Fitting an antibody Fv to a Colletotrichum AA1-like domain

How do you cover a surface where acidic side chains sit among aromatic rings and small hydrophobic groups? Burying a charge costs hydration, so a binder must offer polar partners while still fitting the greasy patches. That is the problem posed by this site on an AA1-like domain-containing protein from Colletotrichum.

Target: MQFSIATILALSVSTLASPTPQVKPIDPEDIVIFDFSARHQTDGSVDSVGLHLNGHDEQNLYCGQTGDVVLGEKYACGDSKYSFALVKGVYDTWGVRIFHRWGVASGASGYRDIPTYCHGGPLGSTICTLQTVVSLYIDSTQKDW

Starting Fv: VH: EVQLQQSGPVLVKPGASVKISCKASGYTFTYEIIHWVRQSNGKSLEWIGRINAENGKASYKHNFKDKASLTVDKSSSTAYMELHSLTSEDSAVYYCARLLFAYWGQGTTLTVSS VL: QAVVTQESALTTSPGETVTLTCRSSTGAVTTGHLFNWVQEKPDHLFTGLIAGTTVRVPGVPARFSGSLIGDKAALTITGAQTEDEAIYFCALTKGIHSVFGGGTKLTVL

A model of the two together, with the target as the first chain:
């Protein structure tokens, strides 16, 4: 059953909208973000980004990347089920998307702009830090994990 | 600094409806969850529901599904709660809160009296 | 439906460490349960202390901390002050729903 109908996965999944898990992911997840920091250069390249989160499955989880941070790329948060991506925010700031995987090809994500205070860093860099606690909720189903 | 400013106290008769506002000052509250909570004279807090300020999607505690209607106006950074078919049991102080109850409005006293 | 339970009252003295607890009727508390701690002072002044079980809200004194202890959420005040006399509520959030405990009246004598 190599391309099987099996599950009809490859061919007719679109016609059977209901076999997938619950539409509401179900218990949508509030994420608390704290200790966010990002450093970028004058050319816009990002040297590092880090944050901590509390979520349904983790407390005090560190999420970060140093060196050659690529905007929009998912980076794992250690060996947890969480990952994150850094993007340009809407209000001339950074934005973060948090992903939570609960199955091989299933999970959800949520987005938030991160309000930061920025100051000068080494070698002309700019360091932007979160001075408060913010929340984000995970409510968007992801297709491509 | 984010502050939540609620509309003033309300006195109404049984059977009326009322709309309470909660205005966030500063940035727009896109991507925020606004929670609504009431405190009755017995000092207990009851969670009523929450609304996603980005998409207007609301969720309610079961016993408030027919009592409360949550909306947002993104252009004014204001969340609203409308309460329907009021009875004296609905007399309470009503609060909005954000960031998982880290920040609270000042409260709106609702009195339902014949 | 979950019922969230707190001590109804606790008494402490200035300088002492006091721990308030919060538990769910539906079982042991785990990292899958987010607890929030809120202080109510006179004139209905509500202030968030702890968000997401462990994260102190900015501006809250460092003597306040949140944790999981055994099967309960805990708010610890290390070195209580007389101004900490208040009612403390916890709220459990799981998914999109939140439930408040009955509150703990803390007296500081």
């Amino acid at each position: 059953m190599q391309f099987s109908i099996a599950t009809i996965l490859a061919l007719s999944v679109s016609t059977l909208a209901s076999p997938t898990p619950q539409v509401k992911p179900i218990d949508p997840e509030d994420i608390v973000i704290f200790d966010f920091s990002a450093r970028h250069q004058t050319d816009g390249s990002v040297d590092s980004v880090g944050l901590h989160l509390n979520g349904h499955d983790e407390q005090n989880l560190y999420c970060g990347q140093t060196g050659d941070v690529v905007l929009g790329e998912k980076y794992a948060c250690g060996d947890s089920k969480y990952s994150f991506a850094l993007v340009k925010g809407v209000y001339d700031t950074w934005g973060v998307r948090i992903f939570h995987r609960w199955g091989v090809a299933s999970g959800a994500s949520g987005y938030r702009d991160i309000p930061t205070y920025c100051h000068g860093g080494p070698l002309g860099s700019t360091i932007c830090t979160l001075q408060t606690v913010v929340s984000l909720y995970i409510d968007s189903t992801q297709k491509d994990w | 600094e984010v502050q939540l400013q609620q509309s003033g106290p309300v006195l109404v008769k049984p059977g009326a409806s009322v709309k309470i506002s909660c205005k966030a000052s500063g940035y727009t509250f896109t991507y925020e969850i606004i929670h609504w909570v009431r405190q009755s004279n017995g000092k207990s807090l009851e969670w009523i529901g929450r609304i996603n300020a980005e998409n207007g999607k609301a969720s309610y505690k079961h016993n408030f599904k027919d009592k409360a209607s949550l909306t947002v106006d993104k252009s004014s950074s204001t969340a609203y709660m409308e309460l329907h078919s009021l009875t004296s049991e609905d007399s309470a102080v009503y609060y909005c809160a954000r960031l998982l109850f880290a920040y609270w409005g000042q409260g709106t006293t609702l009195t339902v009296s014949s | 439906q979950a019922v969230v339970t707190q001590e109804s009252a606790l008494t402490t003295s200035p300088g002492e460490t006091v721990t308030l607890t919060c538990r769910s009727s539906t079982g042991a508390v785990t990292t899958g349960h987010l607890f929030n701690w809120v202080q109510e002072k006179p004139d209905h002044l509500f202030t968030g202390l702890i968000a997401g079980t462990t994260v102190r809200v900015p501006g809250v004194p460092a003597r306040f901390s949140g944790s999981l202890i055994g099967d309960k959420a805990a708010l610890t005040i290390t070195g209580a002050q007389t101004e900490d006399e208040a009612i403390y509520f916890c709220a459990l959030t799981k998914g999109i729903h939140s439930v408040f405990g009955g509150g703990t009246k803390l007296t500081v004598l």

All structures and binding effects here are computed predictions, not measurements. H: and L: mark the antibody's heavy and light chains, each numbered sequentially; unprefixed residues belong to the target. Each candidate is compared with the template, the best design so far, and its replacements carry forward only where I say so.

1. Predicted affinity after H:tyrosine 27 to serine, H:glutamate 32 to phenylalanine and L:glycine 32 to isoleucine is sharply reduced. No reliable pose emerges. H:Phe32 cannot keep the salt bridge to Arg112, and a branched side chain may crowd the spot where L:Gly32 hydrogen-bonds to His56, backbone to backbone.

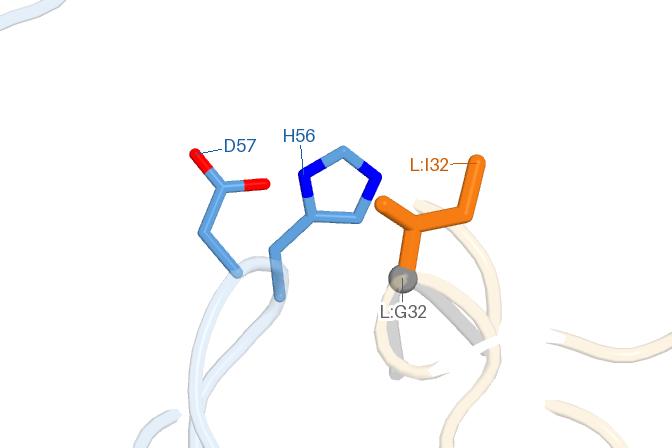
L:glycine 32 to isoleucine, overlaid on the earlier pose near His56 and Asp57, with the old residue gray, the new orange and the target blue. Only one of the repeated predictions is pictured each time, with dashes for its possible hydrogen bonds; only those that persist from model to model count as bonds in the text.

2. With H:isoleucine 33 to leucine, H:asparagine 52 to aspartate and H:asparagine 55 to aspartate, the modelled interface is much less stable. H:Leu33 only grazes Tyr137, which isoleucine rested against. Both asparagines lay near Asp139, so acids there may be repelled.

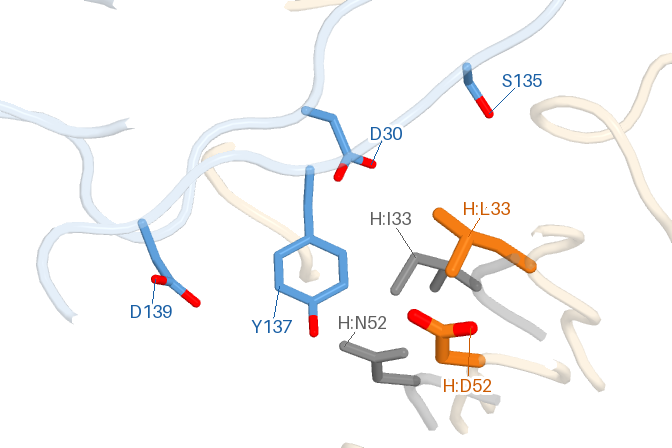
H:asparagine 52 to aspartate and H:isoleucine 33 to leucine, with Asp30, Ser135, Tyr137 and Asp139.

3. Combining H:asparagine 52 to aspartate, H:asparagine 55 to glycine and L:glycine 95 to alanine is expected to leave the Fv less able to bind. Both heavy-chain positions lose their faint contacts, H:Tyr31 leaves Tyr111, and L:Ala95 adds nothing. Again, an acid near Asp139 is suspect.

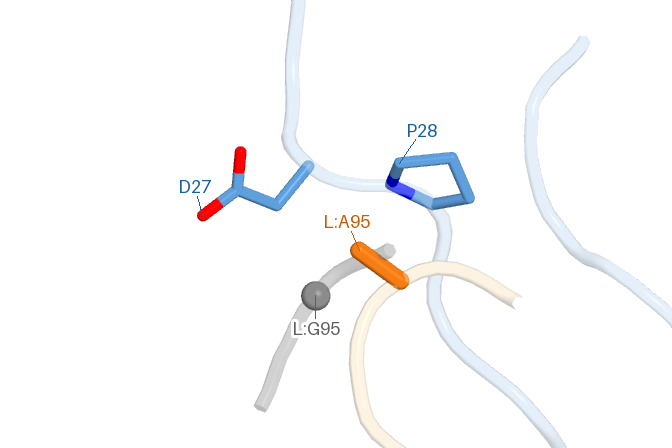
L:glycine 95 to alanine, beside Asp27 and Pro28.

4. For H:tyrosine 31 to phenylalanine and L:isoleucine 96 to arginine, predicted binding goes up. Tyrosine lay against Tyr111; H:Phe31 also reaches Tyr91, Arg112 and Asp113, perhaps settling more easily without a hydroxyl to accommodate. L:Arg96 keeps the Pro28 contact and brings positive charge to an acidic surface. Either could be responsible, and this becomes the template.

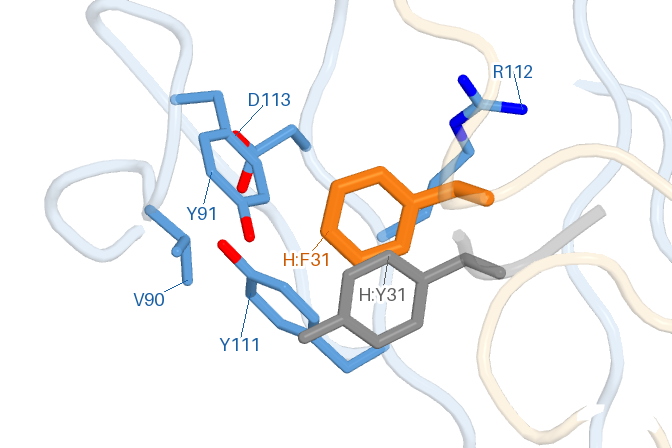
H:tyrosine 31 to phenylalanine, among Tyr91, Tyr111, Arg112 and Asp113.

5. After H:isoleucine 33 to valine and L:threonine 31 to asparagine, computed affinity is about unchanged. H:Val33 meets Tyr137, where isoleucine has no steady contact in this template. L:Asn31 gives up threonine's Gln59 contact and its hydrogen bond to the His56 backbone. Gain and loss may cancel.

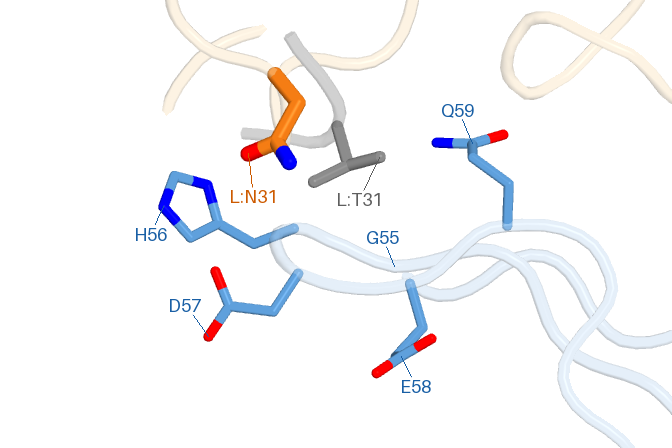
L:threonine 31 to asparagine, along the loop from Gly55 to Gln59.

6. Following H:glutamate 54 to lysine, H:tyrosine 103 to glutamine and L:threonine 53 to asparagine, the interface is plausibly more stable in the model. L:Asn53 hydrogen-bonds to Gln59, which threonine only brushed; its amide offers both donor and acceptor. H:Lys54 skims Tyr111 and may help electrostatically. These seem to outweigh losing H:Tyr103's bond to Thr132, H:Glu32's salt bridge and L:Gly32's backbone bond. All three replacements enter the template.

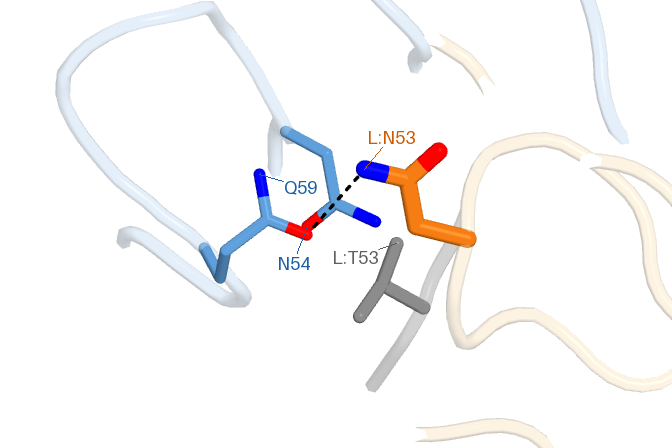
L:threonine 53 to asparagine, beside Asn54 and Gln59.

7. The candidate with H:phenylalanine 31 to tyrosine, L:threonine 31 to asparagine, L:asparagine 53 to threonine and L:arginine 96 to isoleucine is predicted to bind less well. H:Tyr31 bonds to Asp113 but leaves Tyr91. The light chain loses its bonds from these positions to His56 and Gln59, and L:Ile96 misses Tyr137, which arginine reached.

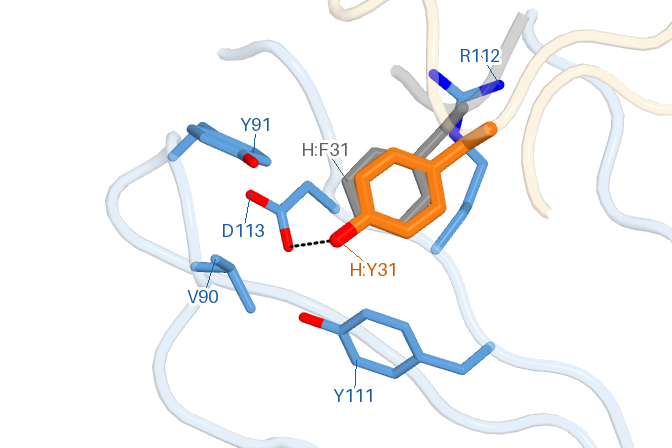
H:phenylalanine 31 to tyrosine, with Tyr91, Tyr111, Arg112 and Asp113.

8. With H:threonine 30 to aspartate, L:glycine 52 to aspartate, L:asparagine 53 to tyrosine and L:arginine 96 to histidine, expected binding goes far down. H:Asp30 now hydrogen-bonds to Tyr91, and L:His96 retains Pro28 and Tyr137. However, L:Tyr53 touches Gln59 without bonding, and L:Asp52, though still bonded to Asn54, presses an acid against hydrophobic Val32. The added negative charge probably hurts.

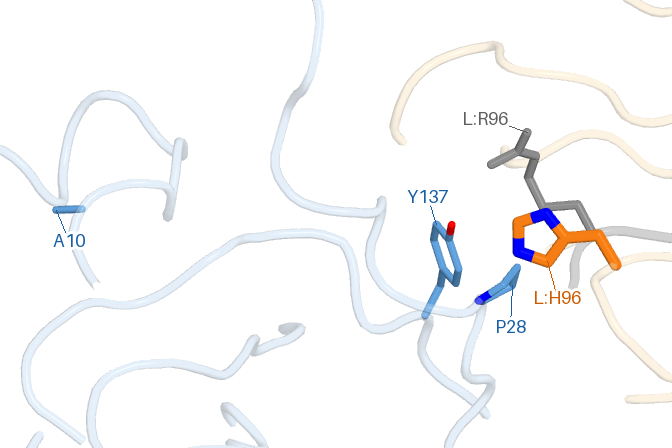
L:arginine 96 to histidine, near Pro28 and Tyr137.

9. Predicted affinity after H:threonine 30 to isoleucine, H:glutamine 103 to tyrosine, L:alanine 28 to aspartate and L:valine 57 to isoleucine is improved. Only H:Ile30 steadily touches the target, offering Tyr91 a more hydrophobic partner than threonine. Elsewhere, H:Asn52 bonds to Asp139 and H:Leu99 settles against Val133 and Val134. Credit cannot be divided, and all four join the template.

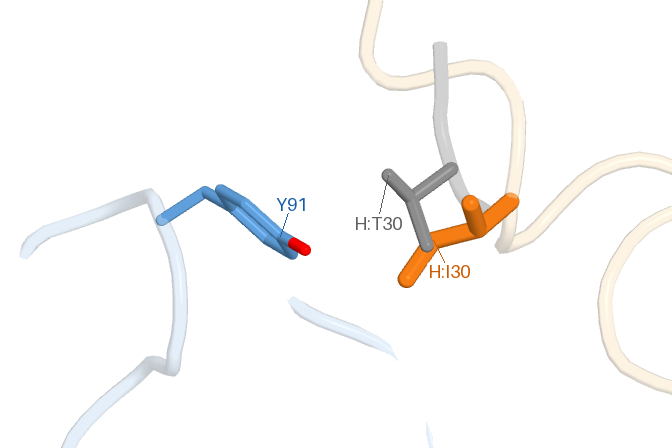
H:threonine 30 to isoleucine, next to Tyr91.

10. After L:threonine 54 to leucine and L:proline 58 to tyrosine, the computed interface is far less stable. Leucine has no hydroxyl to continue the bond to Asn54. L:Tyr58 keeps Thr132 but loses Val133, suggesting that compact proline fits better.

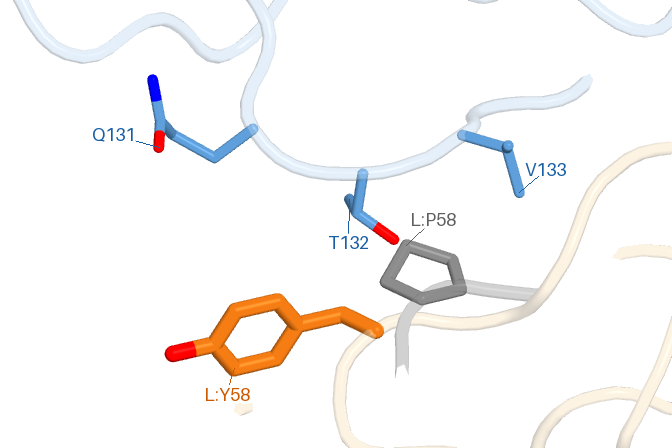
L:proline 58 to tyrosine, beside Gln131, Thr132 and Val133.

11. Together, H:phenylalanine 31 to asparagine, L:glycine 32 to tryptophan, L:histidine 33 to tyrosine and L:glycine 95 to phenylalanine are predicted to leave a much poorer binder. H:Asn31 bonds to the Asp113 backbone but abandons Tyr91 and Tyr111. L:Trp32 leans on His56 without glycine's backbone bond, and L:Tyr33 finds no partner. L:Phe95 reaches Asp27, apparently little compensation.

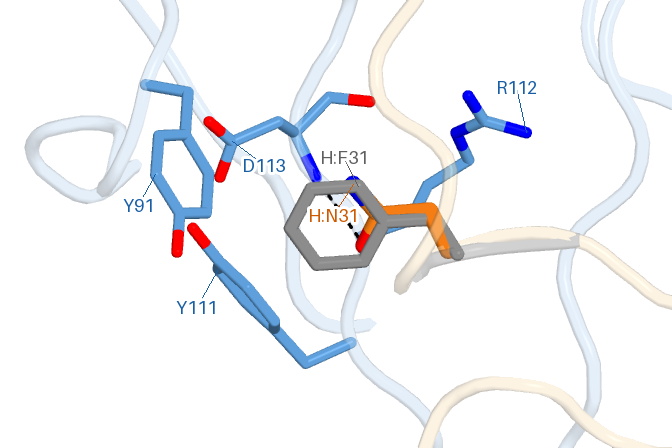
H:phenylalanine 31 to asparagine, with Tyr91, Tyr111, Arg112 and Asp113.

12. For H:phenylalanine 31 to tyrosine, H:glutamate 32 to tyrosine, L:valine 29 to leucine and L:valine 55 to isoleucine, modelled binding falls steeply. The pose is too uncertain for contacts to explain it. As in candidate 1, a ring replaces the glutamate near Arg112; L:Ile55 might also overfill valine's place against Val32, Phe34 and Val133.

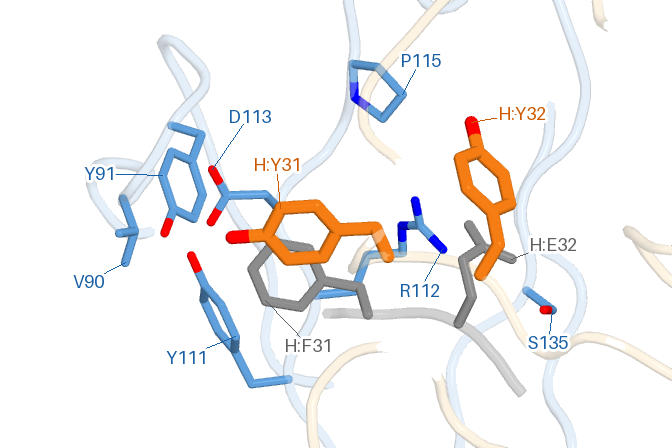
H:phenylalanine 31 to tyrosine and H:glutamate 32 to tyrosine, near Tyr91, Tyr111, Arg112 and Asp113.

13. Expected affinity after H:phenylalanine 31 to glutamate and L:asparagine 53 to serine is reduced. H:Glu31 keeps Arg112 but loses both tyrosines and sits close to like-charged Asp113. L:Ser53 seems too short to bond to Gln59.

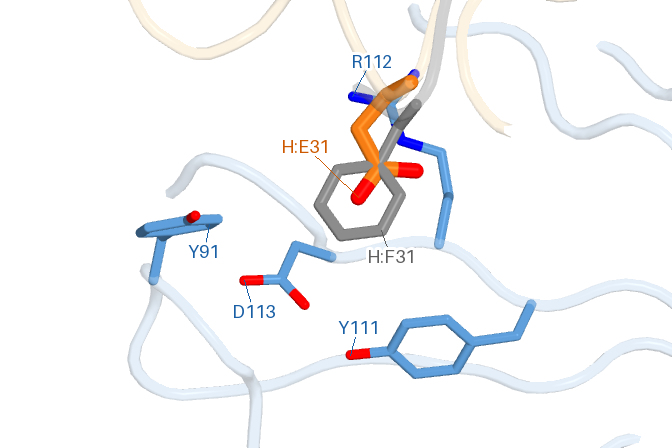
H:phenylalanine 31 to glutamate, with Tyr91, Tyr111, Arg112 and Asp113.

14. With H:phenylalanine 31 to tyrosine, H:leucine 99 to isoleucine and L:threonine 93 to arginine, the predicted interface is much less stable. H:Ile99 keeps both valines, and L:Arg93 turns a faint Asp30 contact into a salt bridge while bonding to the Pro28 backbone. Meanwhile H:Tyr31 again trades Tyr91 for an Asp113 bond, and H:Asn52 releases Asp139. The contacts do not fully explain so large a drop.

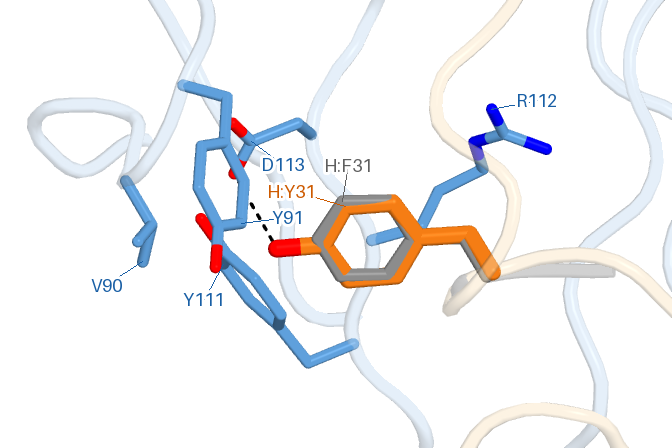
H:phenylalanine 31 to tyrosine, among Val90, Tyr91, Tyr111, Arg112 and Asp113.

15. The variant with H:phenylalanine 31 to methionine, L:threonine 31 to glutamate, L:valine 55 to alanine and L:arginine 96 to serine is expected to bind far less well. H:Met31 retains phenylalanine's neighbors and L:Ser96 retains Pro28, but L:Ala55 falls short of Val32 and L:Glu31 has no steady partner. Heavy-chain bonds to Tyr137 and Asp139 also disappear. Looser packing and a more negative charge may both contribute.

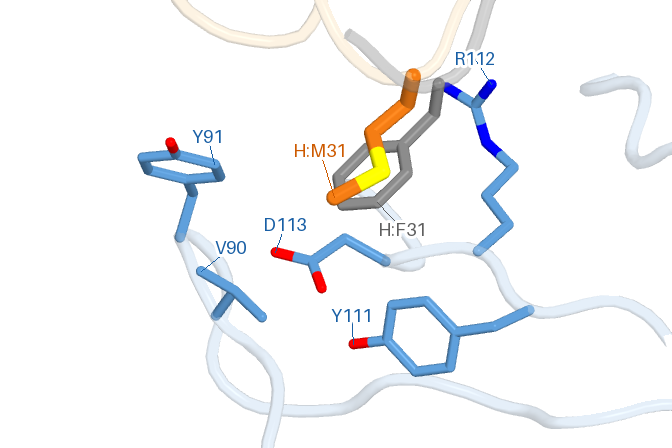
H:phenylalanine 31 to methionine, with Tyr91, Tyr111, Arg112 and Asp113.

16. For H:leucine 99 to tryptophan, L:leucine 34 to glutamine and L:arginine 56 to glutamine, computed binding goes down. H:Trp99 gains Pro115 and Thr132 but loses Val133. L:Gln34 swaps packing against Asp30 for backbone bonds to Asp30 and Asn54, while L:Gln56 loses a slight Val133 contact. The pose shifts, perhaps to fit the indole, and H:Phe31 stops resting against Tyr111 and Arg112.

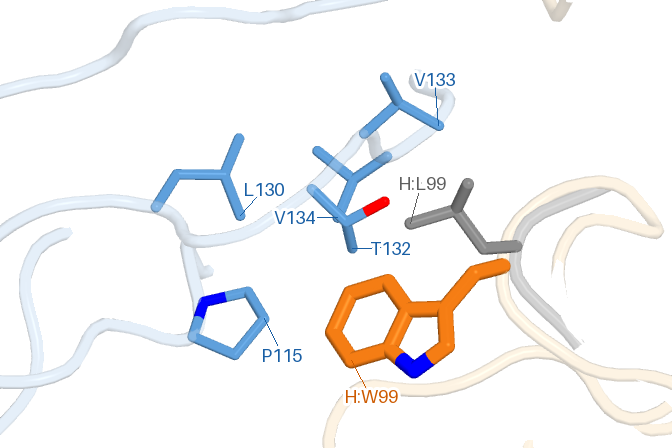
H:leucine 99 to tryptophan, with the old binder overlaid on the new pose, near Pro115, Thr132, Val133 and Val134.

17. Predicted affinity after H:threonine 28 to phenylalanine and L:histidine 33 to methionine is essentially unchanged. Threonine only brushed Asp92, whereas H:Phe28 spreads across Tyr91, Thr93, Asp113 and Pro115. L:Met33 grazes His56 as histidine did. The contacts leave it unclear why the extra coverage earns nothing.

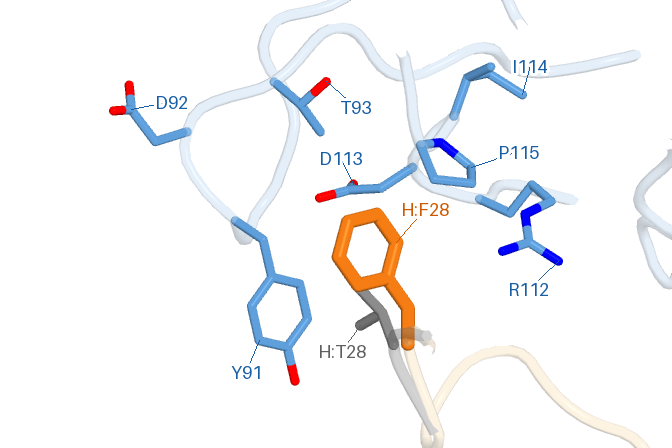
H:threonine 28 to phenylalanine, near Tyr91, Asp92, Thr93, Asp113 and Pro115.

The best design is candidate 9, with a confidently modelled interface and far better predicted binding than the start. It carries H:Ile30, H:Phe31, H:Lys54, L:Asp28, L:Asn53, L:Ile57 and L:Arg96.

Final Fv: VH: EVQLQQSGPVLVKPGASVKISCKASGYTFIFEIIHWVRQSNGKSLEWIGRINAKNGKASYKHNFKDKASLTVDKSSSTAYMELHSLTSEDSAVYYCARLLFAYWGQGTTLTVSS VL: QAVVTQESALTTSPGETVTLTCRSSTGDVTTGHLFNWVQEKPDHLFTGLIAGNTVRIPGVPARFSGSLIGDKAALTITGAQTEDEAIYFCALTKGRHSVFGGGTKLTVL

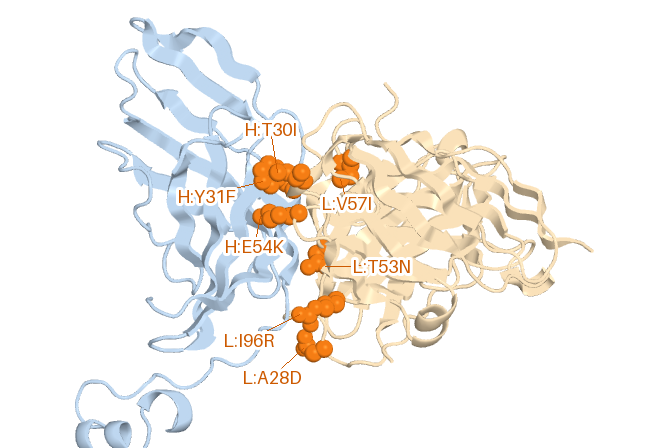
The final complex, with the target pale blue, the binder pale orange and side chains differing from the start as orange spheres.

So what does this target want? Replacements came in groups, so individual preferences are inferences. The predictions favor hydrophobic coverage of Tyr91 and Tyr111 by H:Ile30 and H:Phe31, and modestly sized nonpolar side chains at H:Leu99, L:Val55 and L:Pro58 for the surface formed by Val32, Phe34 and Thr132 to Val134. They favor neutral hydrogen-bonding groups at H:Asn52 for Asp139, L:Asn53 for Gln59 and L:Thr54 for Asn54. Keep H:Arg50 paired with Asp30 and Tyr137, L:Arg96 beside Pro28, and glycine at L:32 and L:52, where the backbone makes the bonds.

The predictions discourage new acids near Asp113, Asp139 or Val32, polar substitutes for H:Phe31, and large rings at H:32, H:99, L:32 or L:58. An added salt bridge or a broader contact does not by itself promise better predicted binding.